The target is a quercetin dioxygenase-like cupin family protein from Deinococcaceae.

Target sequence: MRVDRLFDSVHLEPGPGFRVRPFSGEHSTALHFHLEAGAVAAEHAHPHEQLTVILRGELEYVLEGETRVLRAGDAVFVPGNARHGGRALSEVEALEFFTPVREDLMQKLAVAEAVSSSAESSLH

Starting nanobody, numbered sequentially rather than by an antibody scheme: QVQLQESGGGLVQPGGSLRLSCAASGDISRINQFGWYRQAPGHQRELVAVKFNDGFILYTESVKGRFTISRDNARKMVYLQMNSLKPEDTAVYYCNAVRYIGRPLTGGKYEYWGQGTQVTVSS

The two are predicted to dock like this:
């Protein structure tokens, strides 16, 4: 059994007030996503398809130029390579799911965790 | 093949600033990340800063807000601006580049290191 404290462990900071932590299986990545009120998740795209589920707060969300406010219990599907981003209207917490694995994020997390510990680790 | 050469180290008083430079030669088009590491006598080499090719940046906590990593792709230069220097920052600073082979987590990698430049912050 492989267990991670997804919400409470070291997070990556892609931008001010924006924190994420990935956890991956063989084919997918789960991501804890947190925005401080007013923080921005900059618009970007990736080949991975994405499901975003809002746990709390209000997120002004943009997907391929369409804007909506998402709230707790809302889910959105982001197709591969679709441009998406958001602005927190309040503090926001969400889970995101990707397929295939977000290896780019896992690589960054491995570096971030090595910085937080005295033990050396190898990357493959 | 990539070669890295650091410059800009020296002796500085606490509170001072230095800018380290790293000249990269060879084909850097496949490099996934550049970084700065440091090693003080009797200590393990530790990461100071890493900049990924997509612009994402990581700093070790003790330098956050004081050091800035940057990159000039046209000149094949990587920089570390070090402000508000402390005696604890005294170390040999190394430039690092990493190229991942295949998938980032399952493939191998090539690491390239410079020879190091001494930074001494004396009180």
């Amino acid at each position: 059994m492989r267990v991670d404290r997804l919400f409470d462990s070291v997070h990556l900071e892609p931008g001010p007030g924006f924190r994420v932590r990935p956890f991956s299986g063989e084919h997918s990545t789960a991501l804890h996503f947190h925005l401080e009120a007013g923080a921005v998740a900059a618009e970007h795209a990736h080949p991975h398809e994405q499901l975003t589920v809002i746990l709390r707060g209000e997120l002004e969300y943009v997907l391929e130029g369409e804007t909506r406010v998402l709230r707790a219990g809302d889910a959105v599907f982001v197709p591969g390579n679709a441009r998406h981003g958001g602005r927190a209207l309040s503090e926001v917490e969400a889970l995101e799911f990707f397929t295939p694995v977000r290896e780019d994020l896992m690589q960054k997390l491995a570096v971030a965790e090595a910085v937080s510990s005295s033990a050396e680790s190898s990357l493959h | 093949q990539v070669q890295l050469q650091e410059s800009g180290g020296g002796l500085v008083q606490p509170g001072g600033s230095l800018r380290l430079s790293c000249a990269a030669s060879g084909d850097i088009s496949r490099i996934n990340q550049f970084g700065w590491y440091r090693q003080a006598p009797g200590h393990q080499r530790e990461l100071v800063a890493v900049k990924f090719n997509d612009g994402f940046i990581l700093y070790t906590e003790s330098v956050k807000g004081r050091f800035t990593i940057s990159r000039d792709n046209a000149r094949k230069m990587v920089y570390l601006q070090m402000n508000s220097l402390k005696p604890e920052d005294t170390a040999v600073y190394y430039c690092n580049a990493v190229r991942y082979i295949g998938r980032p987590l399952t493939g191998g990698k090539y690491e390239y290191w410079g020879q190091g430049t001494q930074v001494t912050v004396s009180s």

All structures and effects on binding described here are computed estimates, and none has been tested by experiment.

## Trial 1: Phe52→His

The starting nanobody is the first template. Its Phe52, in CDR2, rests against Gln107, Lys108 and Val111 in a helical stretch of the target. The predicted effect of Phe52→His is strongly negative, and the template is kept. The variant has no reliable modeled placement on the target. Histidine is smaller and more polar, so it probably makes a poor cover for the valine and the hydrocarbon portions of the other two side chains.

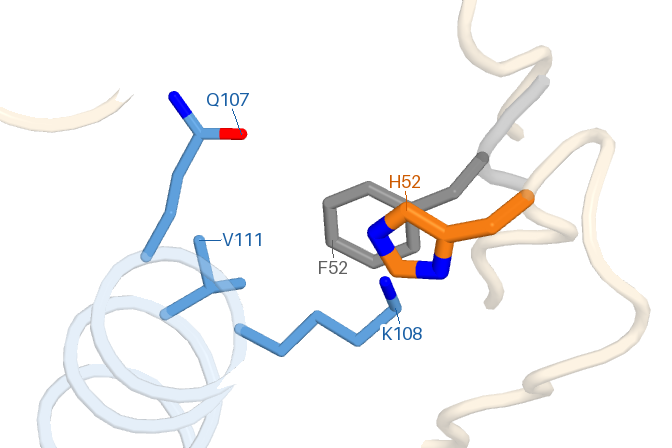
Phe52→His beside target Gln107, Lys108 and Val111, with the old side chain in gray, the new one in orange and target residues in blue. Throughout, dashed lines are the polar contacts of just the one model drawn; a bond that most other predictions lack is treated as absent in the text.

## Trial 2: Leu105→Arg

In CDR3, Leu105 lies against the target's Met106. Leu105→Arg has an essentially neutral predicted effect and is not retained. The nanobody repositions, and its Arg105 and Arg103 form hydrogen bonds to the target backbone at Gly25 and Glu26, respectively. It also gives up the Met106 contact and a hydrogen bond from its Tyr100 to target Gln107, so gains and losses may cancel.

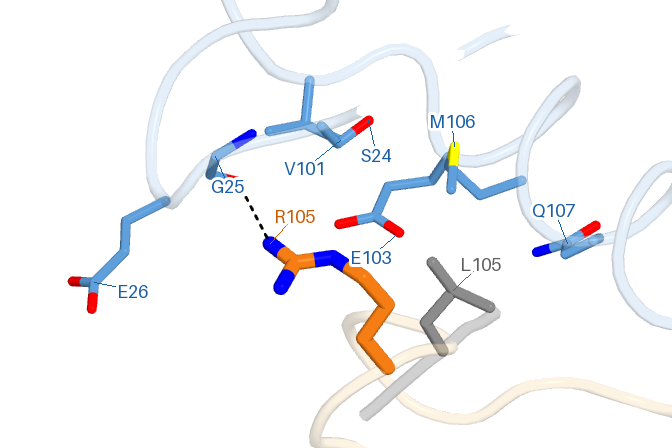
Leu105→Arg, with nearby target residues including Gly25, Glu26 and Met106.

## Trial 3: Asp54→Ser + Phe56→Val + Leu58→Thr

These changes all fall in CDR2. Asp54 forms a salt bridge with target Lys108, though it also sits near the like-charged Asp104 of the target. Phe56 touches the target's Leu12, Glu13, Pro14 and Lys108, and Leu58 meets its Val111 and Ala112. The combination is expected to hurt badly and is dropped. No dependable binding arrangement emerges. Losing a charge pair while shrinking two hydrophobic side chains could explain this, but their shares cannot be separated.

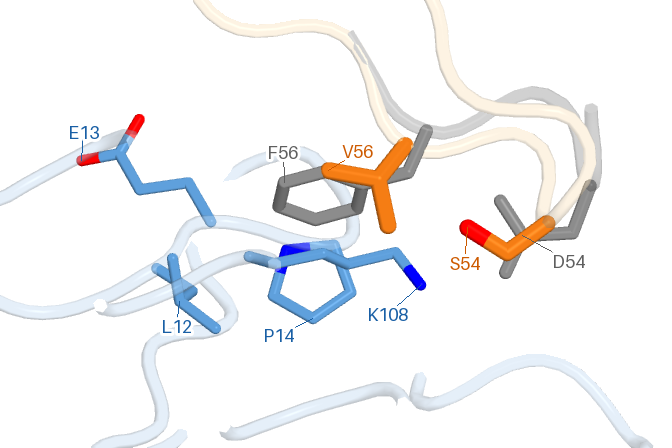
Phe56→Val and Asp54→Ser, laid onto the template's pose near target Leu12, Glu13, Pro14 and Lys108.

## Trial 4: Thr106→Val

Thr106 in CDR3 has no lasting contact with the target. Thr106→Val is expected to make little difference, and the template stands. Although the pose moves, valine finds no steady partner either. Replacing a hydroxyl with a methyl probably matters little at a position that does not engage the target.

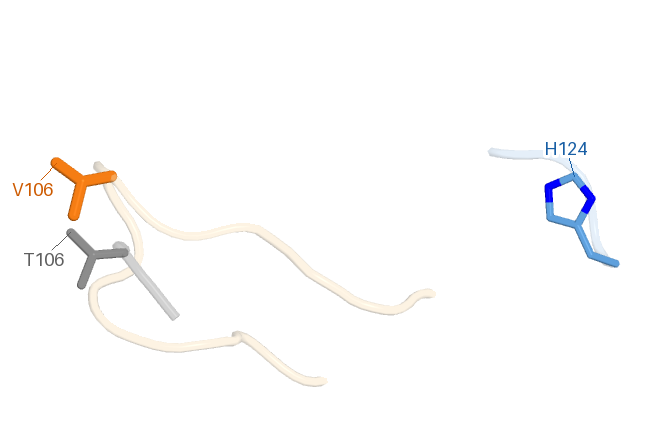
Thr106→Val, shown with target His124.

## Trial 5: Phe52→Gln + Phe56→Leu + Tyr100→Gln

Three aromatic residues of the nanobody are replaced. Phe52 covers the target's helical surface, Phe56 spans its Leu12–Pro14 loop and Lys108, and Tyr100 both leans on and hydrogen-bonds to its Gln107. The predicted effect is very negative, so the changes are discarded. The variant cannot be placed with confidence. Smaller, flexible side chains probably cannot reproduce the broad faces of the rings, though no single loss can be blamed.

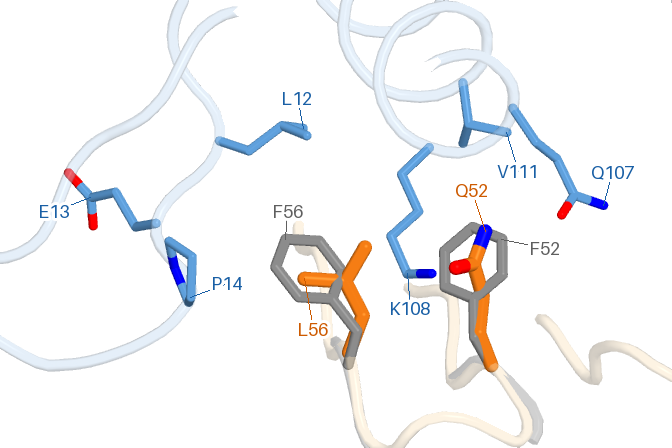
Phe56→Leu and Phe52→Gln, overlaid on the template's pose with target Leu12–Pro14, Gln107, Lys108 and Val111.

## Trial 6: Phe52→Ile

Here the nanobody's ring against target Gln107, Lys108 and Val111 gives way to a branched hydrocarbon. Phe52→Ile is expected to hurt severely and is not kept. Again the modeled complex is unreliable. Since isoleucine is thoroughly nonpolar, hydrophobicity alone seems insufficient, and the size and flat shape of phenylalanine probably matter too.

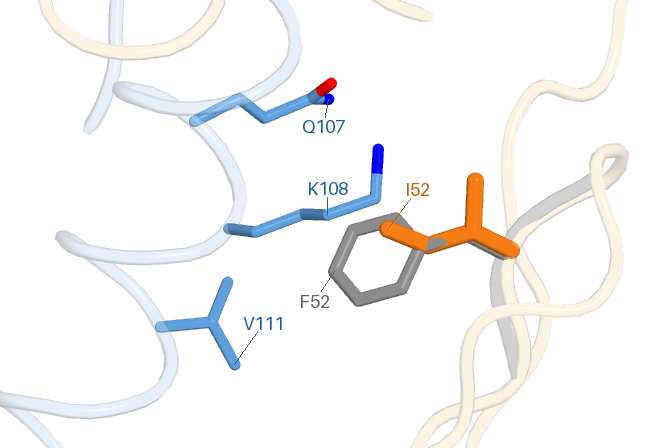
Phe52→Ile, placed on the template's pose beside target Gln107, Lys108 and Val111.

## Trial 7: Phe52→Tyr + Tyr59→Ile + Pro104→Asn

Alongside Phe52 on the target's helical surface, this trial alters Tyr59 in CDR2, which has no consistent contact, and Pro104 in CDR3, which touches target Glu103 and Gln107. The predicted effect is negative, leaving the template unchanged. No trustworthy pose is found. An added hydroxyl may fit poorly at position 52, but the other two changes could also disturb the nanobody's loops.

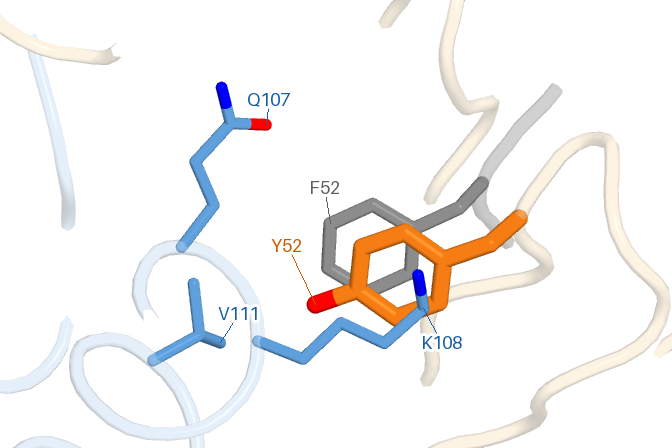
Phe52→Tyr with target Gln107, Lys108 and Val111.

## Trial 8: Asp54→Tyr + Phe56→Thr

Both original CDR2 residues engage target Lys108, Asp54 through its charge and Phe56 through its ring, which also reaches the target's Leu12–Pro14 loop. This pair is expected to hurt greatly and is set aside. The variant has no well-defined position on the target, plausibly because the lysine loses both partners and threonine is too small to span the gap to the loop.

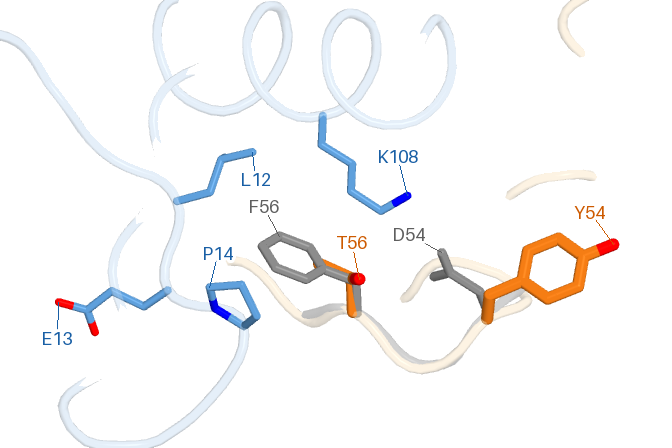
Asp54→Tyr and Phe56→Thr, superimposed on the template's pose near target Leu12, Glu13, Pro14 and Lys108.

## Trial 9: Phe56→Tyr + Leu105→Arg + Thr106→Gln

In the template, Phe56 contacts the target's Leu12–Pro14 loop and Lys108, Leu105 contacts target Met106, and Thr106 has no regular partner. The predicted effect is positive, and this variant becomes the template.

Tyr56 keeps all the ring's contacts and adds a hydrogen bond to the backbone of target Glu13. Arg105 now lies against target Glu26, while Gln106 remains unengaged. As the pose adjusts, the nanobody's Val50 reaches target Val111 and its Tyr100 loses the hydrogen bond to target Gln107. Because Leu105→Arg alone was neutral, the tyrosine is a plausible source of the gain, but it has not been tried by itself.

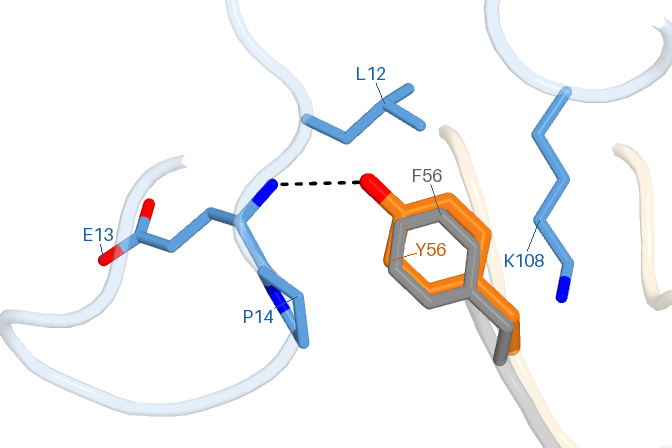
Phe56→Tyr among target Leu12, Glu13, Pro14 and Lys108.

## Trial 10: Asp54→Tyr

In the new template, Asp54 still forms its salt bridge with target Lys108. On its own, Asp54→Tyr has a strongly negative predicted effect and is rejected. The complex no longer models convincingly, even with an aromatic residue at nanobody position 56. This suggests that the lysine needs its acidic partner, although tyrosine's bulk may also be a problem.

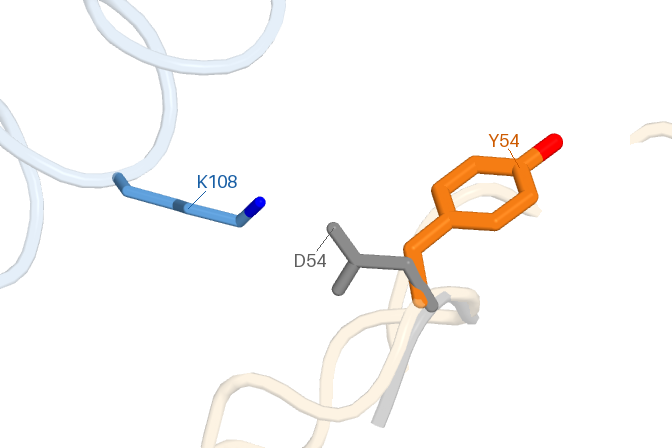
Asp54→Tyr, laid onto the template's pose next to target Lys108.

## Trial 11: Phe52→Tyr + Arg103→His

Phe52 retains its contacts with target Gln107, Lys108 and Val111. Arg103, in CDR3, lies along target Glu103, forms a salt bridge with it and hydrogen-bonds to the backbone of target Glu26. The two changes are expected to hurt substantially, and neither is carried forward.

In a shifted pose, Tyr52 touches only target Lys108, His103 has no stable contact, and Val50 loses target Val111. The hydroxyl may push CDR2 off the hydrophobic surface, but its effect is entangled with the loss of the arginine.

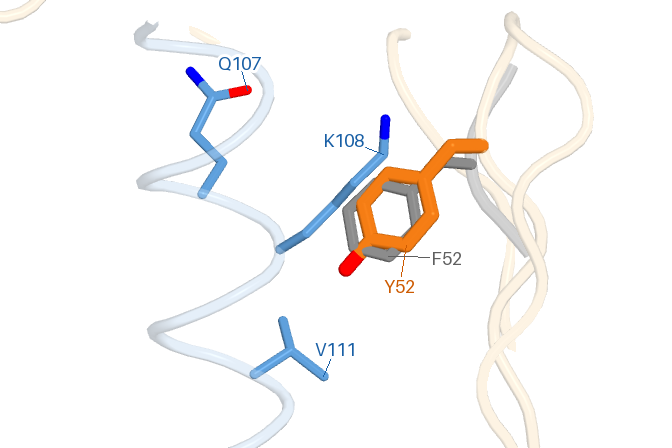
Phe52→Tyr beside target Gln107, Lys108 and Val111.

## Trial 12: Val50→Leu + Tyr100→Gly + Arg105→Ser

The nanobody's Val50, Tyr100 and Arg105 touch target Val111, Gln107 and Glu26, respectively. The predicted effect of replacing them is sharply negative, so the template stays. No credible pose results. Glycine removes an entire ring and may loosen CDR3, serine has little reach, and leucine could crowd the CDR2 contact. Any of these might contribute.

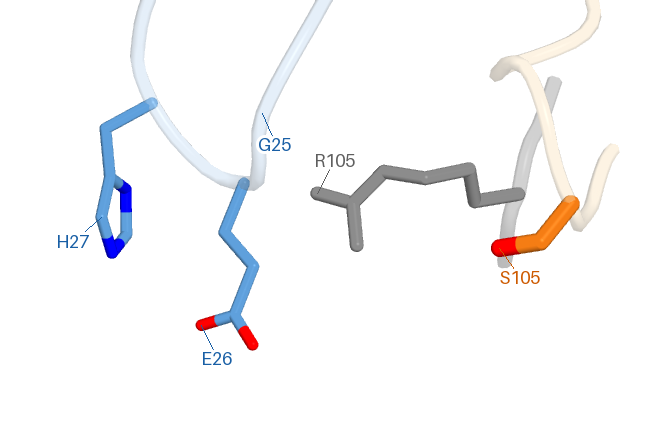
Arg105→Ser near target Gly25, Glu26 and His27.

## Trial 13: Phe52→Leu + Arg103→Gln

This trial replaces the nanobody's ring over target Gln107, Lys108 and Val111, together with its arginine linking target Glu26 and Glu103. The pair is expected to hurt considerably and is not adopted. Its placement on the target is uncertain. Given the result with isoleucine, leucine at position 52 could be enough to explain this, so the trial says little about glutamine at 103.

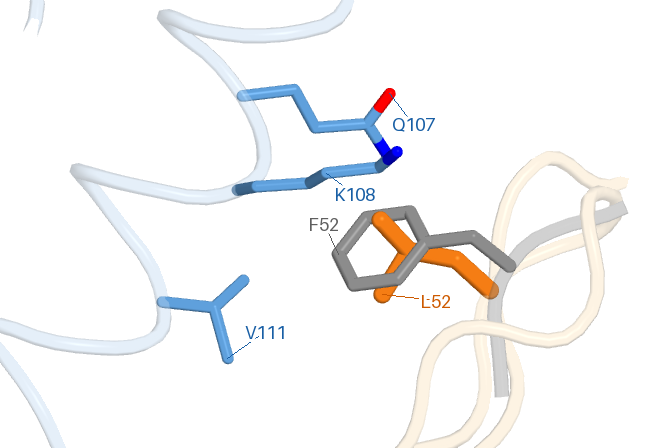
Phe52→Leu, overlaid on the template's pose with target Gln107, Lys108 and Val111.

## Trial 14: Pro104→Val

In the current template, Pro104 of CDR3 only grazes the target's Glu103 and Met106. Pro104→Val is expected to help and is carried into the template.

Val104 sits against target Met106 and Gln107, and its backbone forms a hydrogen bond with target Glu103. The neighboring Arg105 also gains contact with target Arg2. Proline has no backbone NH to donate, so the change probably works in two ways, by freeing a hydrogen-bond donor and by supplying a compact nonpolar side chain that reaches the methionine.

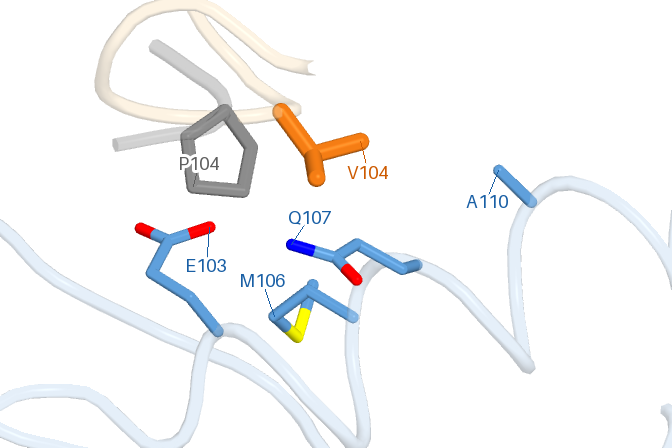
Pro104→Val with target Glu103, Met106, Gln107 and Ala110.

## Trial 15: Tyr100→Phe + Gly102→Asn + Arg103→Trp

Within CDR3, Tyr100 leans on target Gln107 and Gly102 has no persistent contact. Arg103 touches target Glu26 and Glu103 and hydrogen-bonds to the Glu26 backbone. Here the predicted effect is negative, and the template is retained.

Phe100 keeps the Gln107 contact, Asn102 just brushes target Glu103, and Trp103 settles on target Met106. The pose shifts, moving Val104 to target Glu26 and costing it the hydrogen bond and side-chain contacts from trial 14. The bulky tryptophan may displace the valine, though the loss of glycine could also reshape the loop.

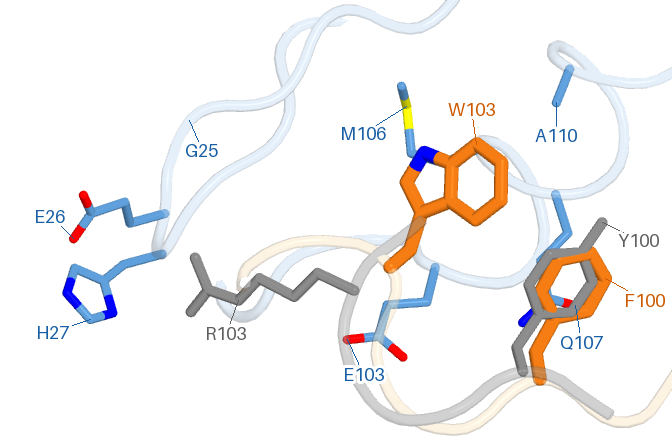
Arg103→Trp and Tyr100→Phe, with target residues including Glu26, Glu103, Met106 and Gln107.

## Trial 16: Leu58→Ile + Arg103→Ser

Leu58 in CDR2 covers target Val111 and Ala112, while Arg103 in CDR3 engages target Glu26 and Glu103. Together these changes are expected to help, and both enter the template.

Ile58 keeps the same partners, whereas Ser103 makes only slight contact with target Glu103. The contacts do not explain the gain, and neither change is isolated. Still, the arginine appears dispensable in this setting, despite the interactions it made.

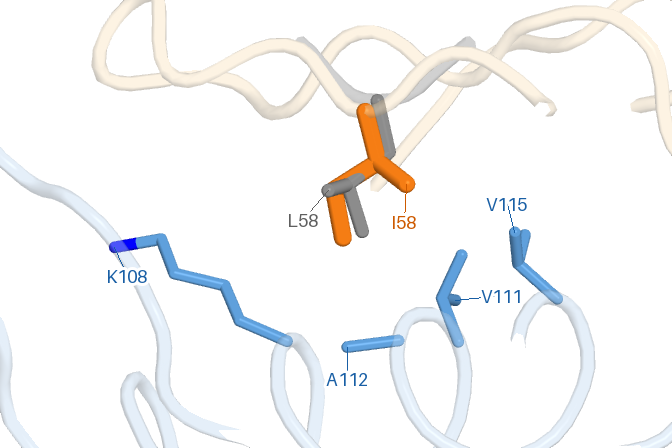
Leu58→Ile near target Lys108, Val111, Ala112 and Val115.

## The resulting design

The best design overall comes from trial 16 and carries Phe56→Tyr + Leu58→Ile + Arg103→Ser + Pro104→Val + Leu105→Arg + Thr106→Gln. Its interface is modeled with confidence, and its predicted binding is much better than that of the starting nanobody.

Final sequence: QVQLQESGGGLVQPGGSLRLSCAASGDISRINQFGWYRQAPGHQRELVAVKFNDGYIIYTESVKGRFTISRDNARKMVYLQMNSLKPEDTAVYYCNAVRYIGSVRQGGKYEYWGQGTQVTVSS

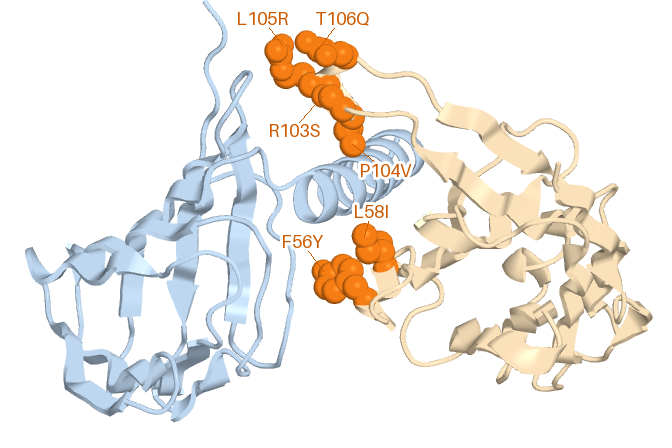
The final complex, with the target in pale blue, the nanobody in pale orange and side chains that differ from the start as orange spheres.

## What this target wants

The predictions favor a binder that covers the target's helical surface from Glu103 to Val115 and reaches its Leu12–Pro14 loop. CDR2 appears to be the anchor, with phenylalanine at 52 over target Gln107, Lys108 and Val111, aspartate at 54 paired with Lys108, and an aromatic ring at 56, where tyrosine can also bond to the Glu13 backbone. The nanobody's Val50, Ile58 and framework Leu47 supply aliphatic cover for target Val111, Ala112 and Val115.

In CDR3, the models favor valine at 104, with a backbone free to bond to target Glu103 and a side chain against Met106. The nanobody's Tyr100, joined by Asn32 from CDR1, lies against target Gln107. A small serine suffices at nanobody position 103, and 106 makes no steady contact. Arg105 has no demonstrated benefit of its own and ends up near the like-charged Arg2 of the target.

The predictions argue most clearly against replacing the nanobody's Phe52 or exchanging its Asp54 for a bulky neutral residue. With less certainty, because these changes came in combinations, they also disfavor removing the rings at 56 or 100 and placing a large residue at 103 that may dislodge Val104.